Reshaping a minibinder for an ASCH domain protein

The surface this binder covers, on an ASCH domain-containing protein from Burkholderiaceae, is made mostly of loops. One displays tryptophan, proline, threonine and arginine in a row, with a tyrosine from a strand nearby. Another presents lysine, leucine, glutamine and two phenylalanines.

Target sequence: MKALSVRQPWAWLIVRPDLSGTARLAAIAAGEIKDIENRVWPTRLRGRFLVHASKAMTRAEYDDAQDPLWASGGPTIQLPPFEQLERGGIIGAATIDACIHPADRTSKWHADGQYGFHLVDVKPIPFVPCKGALQFFDVPVDVAAQLQQMHDLGAIA

Starting binder sequence: NTAEFLAKAKALLAKYDSAEDELAFWAFVQRRQEELEERYGLDEEEFEERYADVLAEIYALFAEKYEQWYREEYGPGGRRRRRR

Predicted complex (target, then binder):
Amino acid sequence: MKALSVRQPWAWLIVRPDLSGTARLAAIAAGEIKDIENRVWPTRLRGRFLVHASKAMTRAEYDDAQDPLWASGGPTIQLPPFEQLERGGIIGAATIDACIHPADRTSKWHADGQYGFHLVDVKPIPFVPCKGALQFFDVPVDVAAQLQQMHDLGAIA
Amino acid sequence: NTAEFLAKAKALLAKYDSAEDELAFWAFVQRRQEELEERYGLDEEEFEERYADVLAEIYALFAEKYEQWYREEYGPGGRRRRRR
Repeated sequence: MKALSVRQPWAWLIVRPDLSGTARLAAIAAGEIKDIENRVWPTRLRGRFLVHASKAMTRAEYDDAQDPLWASGGPTIQLPPFEQLERGGIIGAATIDACIHPADRTSKWHADGQYGFHLVDVKPIPFVPCKGALQFFDVPVDVAAQLQQMHDLGAIA
Repeated sequence: NTAEFLAKAKALLAKYDSAEDELAFWAFVQRRQEELEERYGLDEEEFEERYADVLAEIYALFAEKYEQWYREEYGPGGRRRRRR
């Protein structure tokens, strides 16, 4: 199972575990779910991966995420409190279907000068503690087994 | 040490040609990160900070290889644009 570490609060903005059903569909339609993961490195990998929330988060990073939300007129839902953001584990799954070149930016979530991994079919997963890495990585076998059990019991997609 | 990390990364990227080579490269980087974190007692953030310059160089080299492939696939006269 491949995973990618994303720093909070950006990982929460991708996964949006606060949204389900009609509210989630409306948020997708309004562009309120982060559909681009920004990296200075590109990838040719495509398909399903686990969203890992990095262990570290600074107050400055949390505050910086608030600025784009404010500048755009703000989403309907604000960020969770700093202390409530899950860190150091798996929080969801997503599909990368494109690596968008910096010259081809269209999403408000795609940062200038970076490659954008376009994300679709994002699902929240109940938190599973896991060590991260800097690029796509293989989760430990015990974590993979736990996630497989959760999937087999219908707790995750 | 950092010089050895960079030298081995460059050697792997010199052979980079396919998506399988990308997977092998990431597996190497993951193993080296784990080794250095264990050796020096670093957490993930401390590793990133200590090796920031090496990582930036590795990412730039990787992106250069990707851009060569991208131009061949999607640039003027590229295979994927002609397929459309």

The 84-residue binder meets this surface with its second and third helices. All structures and outcomes here come from computation rather than measurement, so real binding may differ. Each design is made from the working design, meaning the best so far, and is compared with it. Target residues are always identified as such; all others belong to the binder.

Q: Is the W26M/W69E design a poorer binder than the starting one?

A: No, it is predicted to be equivalent, and is not kept. In helix 2, M26 retains the tryptophan's contacts with target W41 and Q135 and also reaches target L45 and F136. In helix 3, E69 replaces packing against target R44 with a salt bridge. Losses elsewhere, including Y59's hydrogen bond to target Q135, may offset these gains.

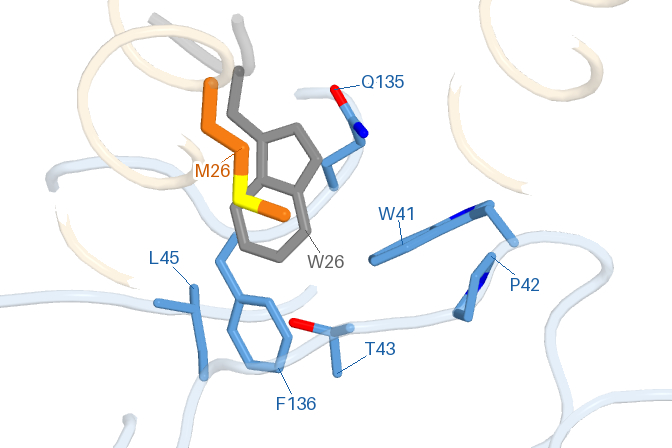
W26M, with the old side chain in gray, the new one in orange, and target residues including W41, L45, Q135 and F136 in blue. Throughout, dashed lines are the polar contacts of just the one model drawn; the text goes by what most predictions agree on, which may be fewer bonds.

Q: How does Q30S/Y59M change affinity for the target?

A: It is predicted to lower it. S30 hydrogen-bonds to target Q135 but gives up the glutamine's hold on target F137 and the backbone of target D138. Y59 lay against target V40, W41 and Q135, whereas M59 reaches only the tryptophan. Either loss could be responsible, and both substitutions are dropped.

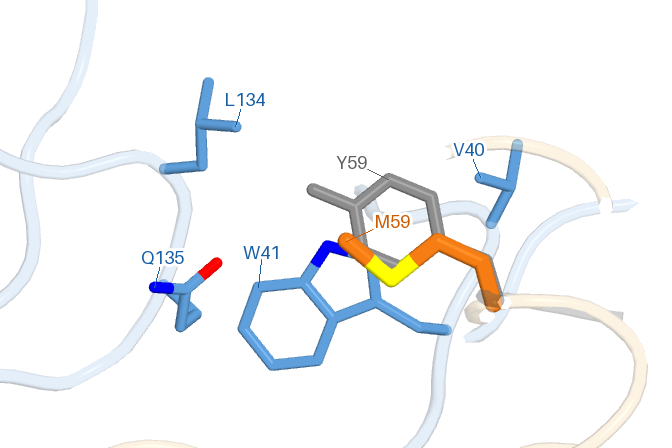
Y59M beside target V40, W41, L134 and Q135.

Q: Which word fits binding with E22Y, stronger or weaker?

A: Weaker, by prediction. E22, in helix 2, hydrogen-bonds to target T43 and the backbone of target R44. Tyrosine merely rests against that arginine, which suggests that a ring cannot make up for the lost polar bonds. E22 stays.

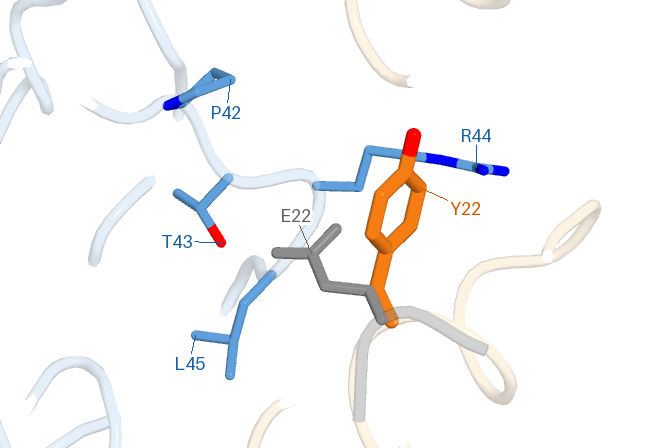
E22Y beside target P42, T43, R44 and L45.

Q: I need a binder at least as good as the working design. Does N1D clear that bar?

A: Yes, it is expected to match it, though it is not adopted. Neither asparagine nor aspartate at the start of the chain makes lasting contact with the target, so the added charge probably matters little.

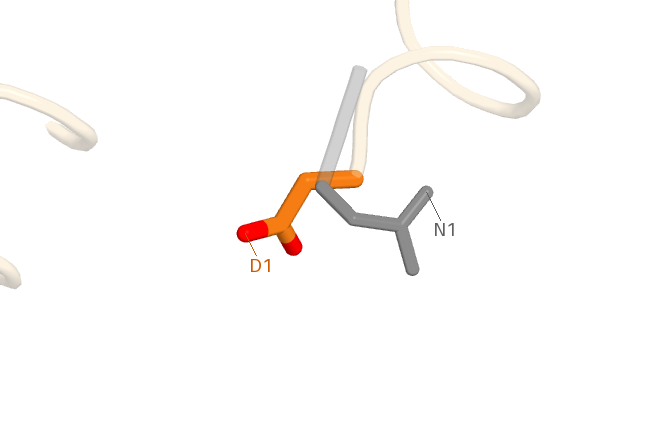
N1D, with no target residue near enough to be drawn.

Q: Is the E22S design a poorer binder than the working design?

A: Yes, it is computed to be poorer, and is set aside. Serine can form hydrogen bonds, but here it has no stable contact with the target, and Y59 also loses hold of target Q135. Together with E22Y, this suggests that position 22 needs both glutamate's reach and its hydrogen-bond acceptors.

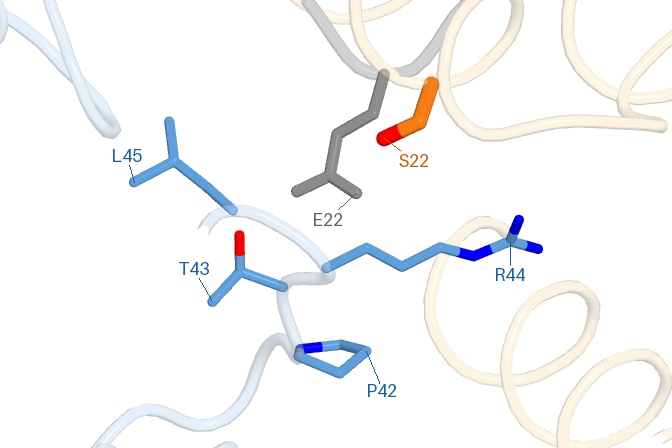
E22S beside the target loop from P42 to L45.

Q: What does W26F do to affinity?

A: It raises predicted affinity, and this becomes the working design. F26 keeps the contacts with target W41 and Q135 and adds target F136. Nearby, E22 gains a hydrogen bond to the backbone of target L45 and F62 meets target W41, although Y59's bond to target Q135 goes. The smaller ring may let the helices settle more snugly.

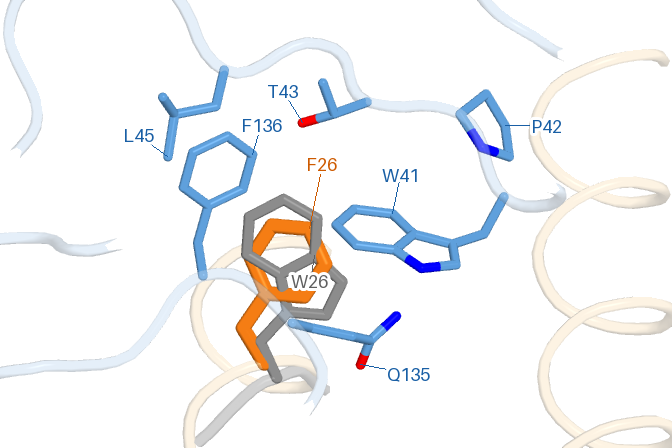
W26F among target W41, L45, Q135 and F136.

Q: Is binding stronger or weaker with A63W?

A: Weaker, as modelled, so alanine stays. A63, in helix 3, sits against target P42. Tryptophan instead touches and hydrogen-bonds to target Y115, while F26 loses target W41 and Q33 loses target L134. Its bulk probably disturbs the fit across the interface.

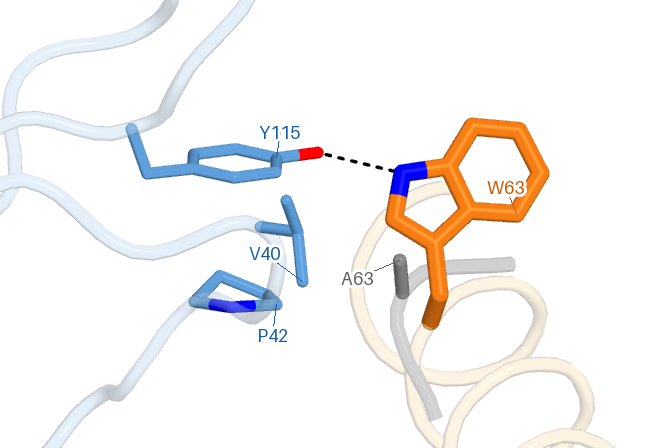
A63W near target V40, P42 and Y115.

Q: Does Y66Q/W69F at least match the working design?

A: No, it is predicted to fall far short, and is discarded. Y66, in helix 3, spans target P42, T43, R44 and Y115, of which glutamine keeps only the proline. F69 still lies against target R44, but D17 and E22 lose contacts with that arginine. The missing tyrosine ring is the likelier cause, though this pair cannot establish it.

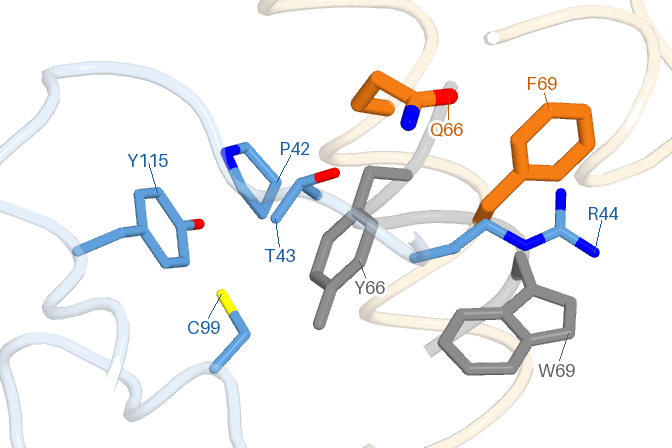
Y66Q/W69F with target P42, T43, R44 and Y115.

Q: Does L55I/R84K make a poorer binder?

A: No, an equivalent one in the prediction, and the working design stands. In helix 3, isoleucine meets target L134 as leucine did, one hydrophobic side chain standing in for another. Position 84, at the chain's end, has no lasting target contact either way.

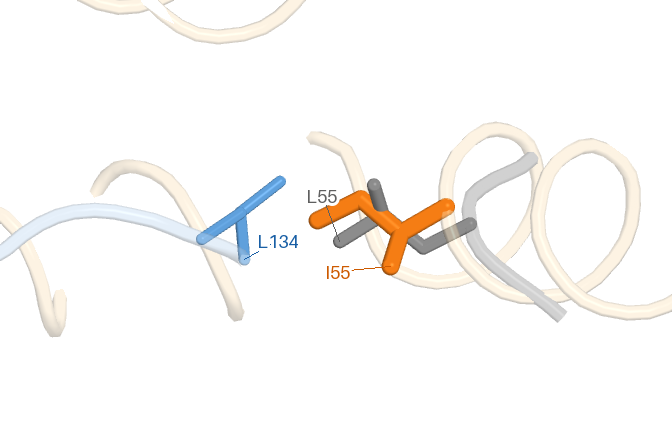
L55I next to target L134.

Q: How does V29L/R82Y change affinity?

A: It is expected to raise it, and both substitutions join W26F in the working design. V29, in helix 2, only grazes target Q135; the longer leucine packs against it, and Y59 regains its hydrogen bond to that glutamine. Position 82 makes no steady contact before or after, so L29 is the more plausible contributor, though its effect is not isolated.

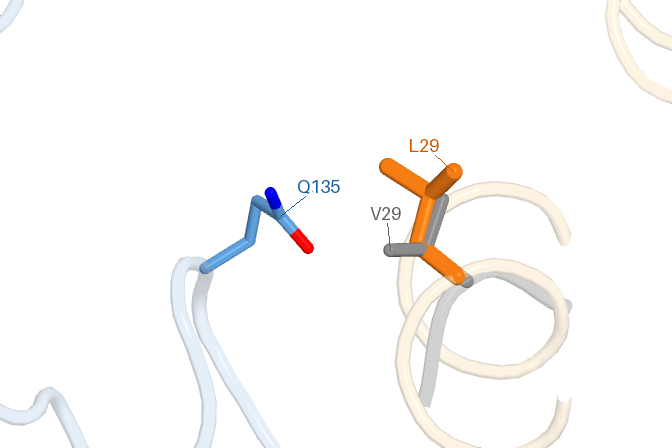
V29L next to target Q135.

Q: Stronger or weaker: which describes binding with F62Y?

A: Neither; it is computed to be about equal, and F62 stays. Both rings reach from helix 3 to target W41 and P42. The new hydroxyl bonds to that proline's backbone, but A63 loses contact with the proline. A hydrogen bond may add little when its partners must first give up water.

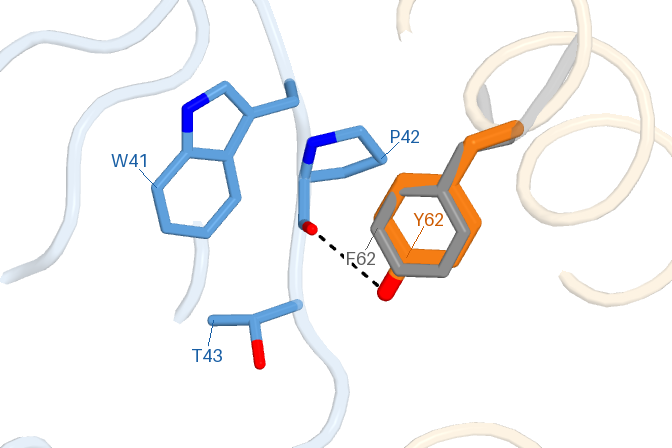
F62Y beside target W41, P42 and T43.

Q: Is W69F alone at least as good as the working design?

A: Yes, its predicted binding matches, without displacing the working design. Tryptophan lies against target R44, while phenylalanine only brushes it, so close packing here seems dispensable. This points further toward Y66Q as the source of the earlier large loss.

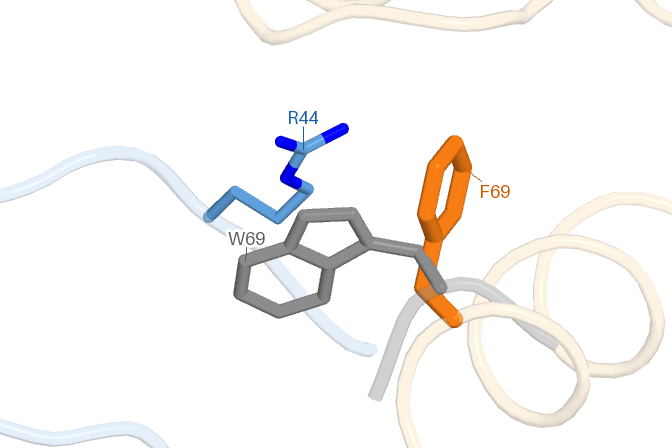
W69F next to target R44.

Q: Is the A19P/E34R design a poorer binder?

A: No, it is modelled as equivalent, and neither helix 2 substitution is kept. P19 rests on target R44, which alanine hardly reached. Unlike E34, R34 engages the target, touching its K131 and bonding to the backbone of its G132. Bringing two positive charges together may cancel the benefit.

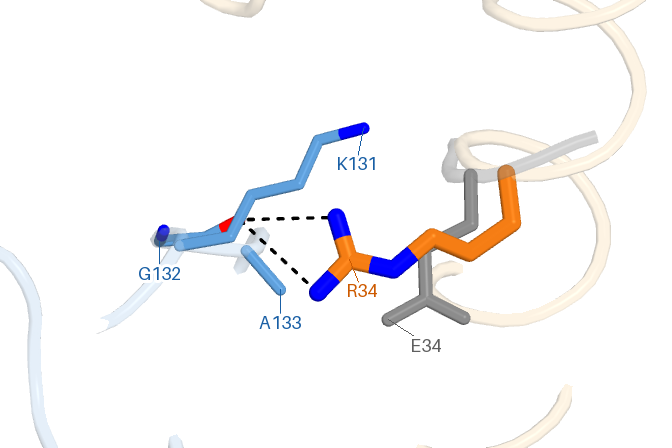
E34R near target K131, G132 and A133.

Q: What happens to affinity with Y59E/F62Y?

A: It is predicted to fall, so the pair is dropped. In helix 3, E59 still touches target W41 and hydrogen-bonds to target Q135, but lacks the tyrosine's packing against target V40 and Q135. Y62 again bonds to the backbone of target P42. Since F62Y alone was neutral, suspicion falls on Y59E.

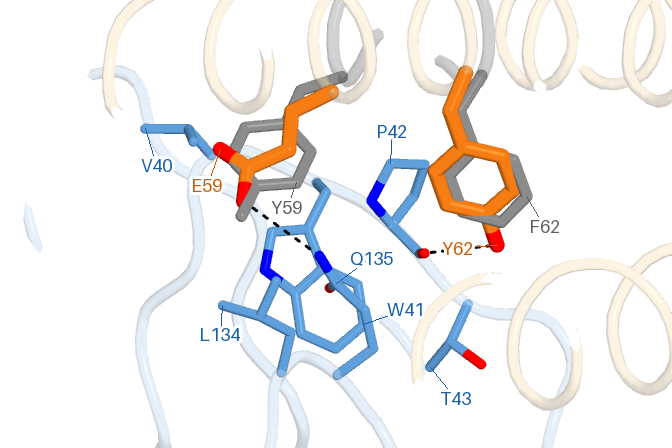
Y59E/F62Y with target V40, W41, P42 and Q135.

Q: Does L29S make binding stronger or weaker?

A: Weaker, according to the prediction, and L29 remains. Serine trades leucine's packing against target Q135 for a hydrogen bond to it. Although glutamine is polar, covering it with a nonpolar side chain appears to be worth more here.

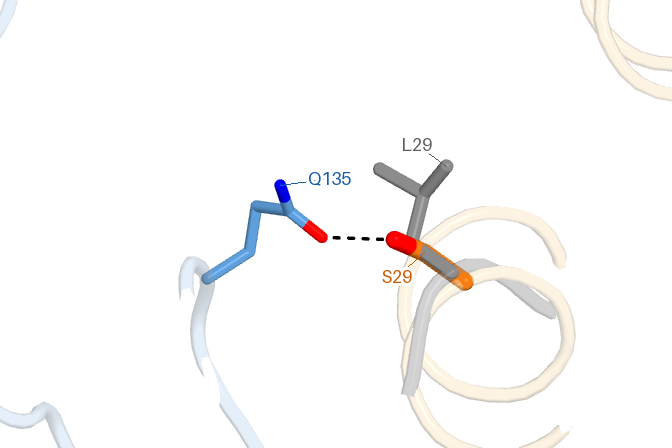
L29S next to target Q135.

Q: With the working design as the bar, does Y59E alone clear it?

A: No, its computed binding falls short, and Y59 stays. Packing against target V40 and Q135 again disappears while the hydrogen bond survives. The ring's broad surface seems to be what counts, which also fits the earlier design containing Y59M.

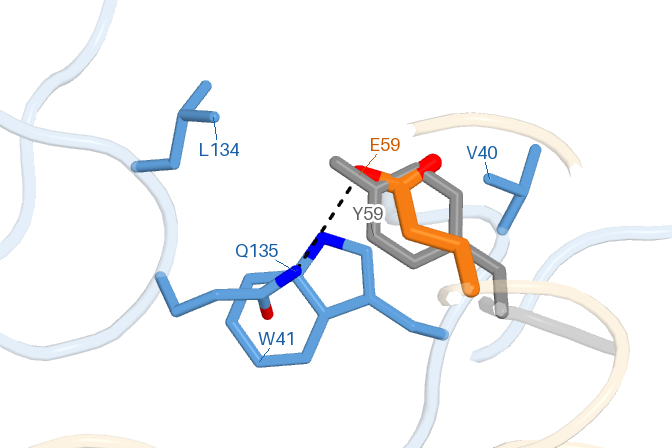
Y59E beside target V40, W41, L134 and Q135.

Q: Is E4R/Y59E a poorer binder than the working design?

A: Yes, it is predicted to be poorer, and is not kept. Position 4, in helix 1, has no stable target contact with either charge. E59 shows the same reduced packing as before, and the charge reversal does not rescue it.

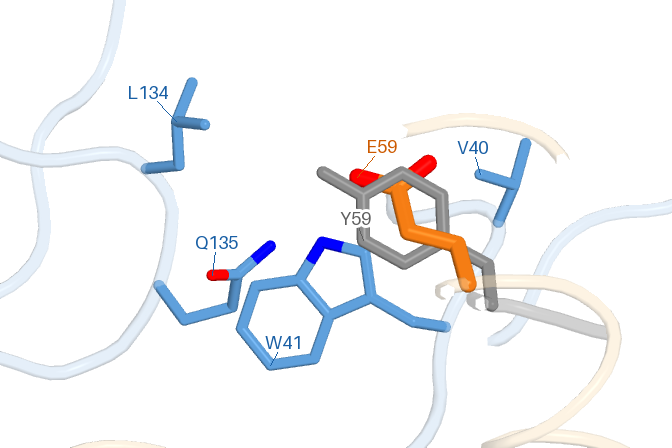
Y59E, from the E4R/Y59E design, with target V40, W41, L134 and Q135.

Q: How does E34R/L55I change affinity?

A: It is expected to leave it about unchanged, so the working design stands. R34 again bonds to the backbone of target G132 while sitting by the like charge of target K131. I55 packs against target L134, which leucine now only skims, but Y59 loses its bond to target Q135. Gains and costs may balance.

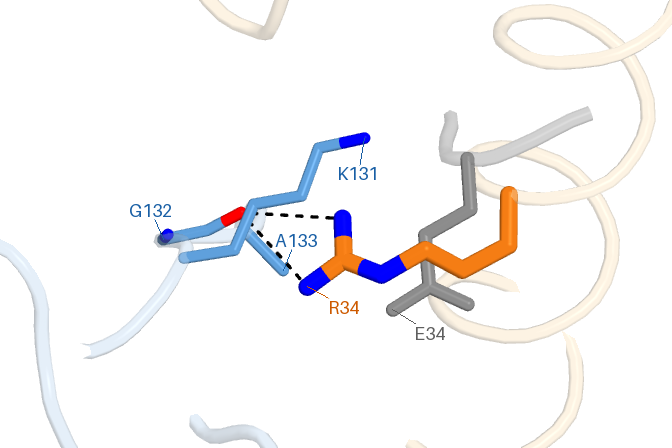
E34R, from the E34R/L55I design, with target K131, G132 and A133.

The best design overall is W26F/V29L/R82Y. It is predicted to bind better than the starting design, and its interface is modelled with confidence.

Final binder sequence: NTAEFLAKAKALLAKYDSAEDELAFFAFLQRRQEELEERYGLDEEEFEERYADVLAEIYALFAEKYEQWYREEYGPGGRRRYRR

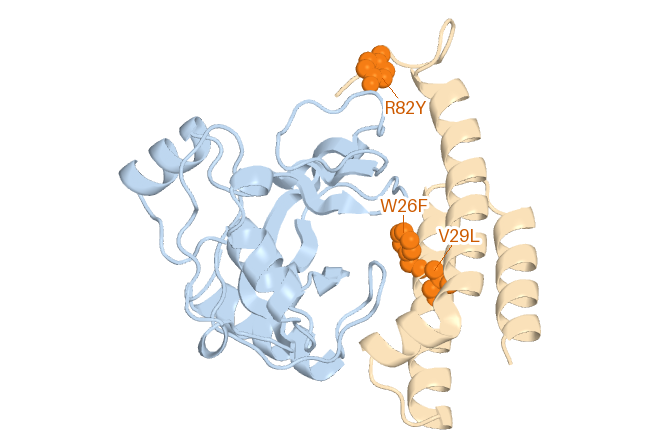
The whole final complex, with the target in pale blue, the binder in pale orange and the side chains from W26F/V29L/R82Y as orange spheres.

Q: What does this target want from a binder?

A: The predictions favor aromatic cover for the target loop from V40 to R44. That means tyrosine at 59, bridging to target Q135, phenylalanine or tyrosine at 62, and probably tyrosine at 66, whose replacement accompanies the largest loss. In helix 2, they favor glutamate at 22 to hydrogen-bond with the same loop, phenylalanine over tryptophan at 26, and leucine at 29 against target Q135.

Around this core, the modelled complex has Q30 bonded to the backbone of target D138, E37 paired with target K131, F47 against target L134, and E67 bonded to target H101 and Y115, though their individual worth is untested. Positions 1, 19, 34, 55, 69 and 84 tolerate the substitutions tried.

The predictions argue against tryptophan's bulk at 63, against giving up the hydrogen bonds at 22, and against polar replacements at 29, 59 and probably 66 that sacrifice packing. On this surface, a new hydrogen bond is not enough by itself to improve predicted binding.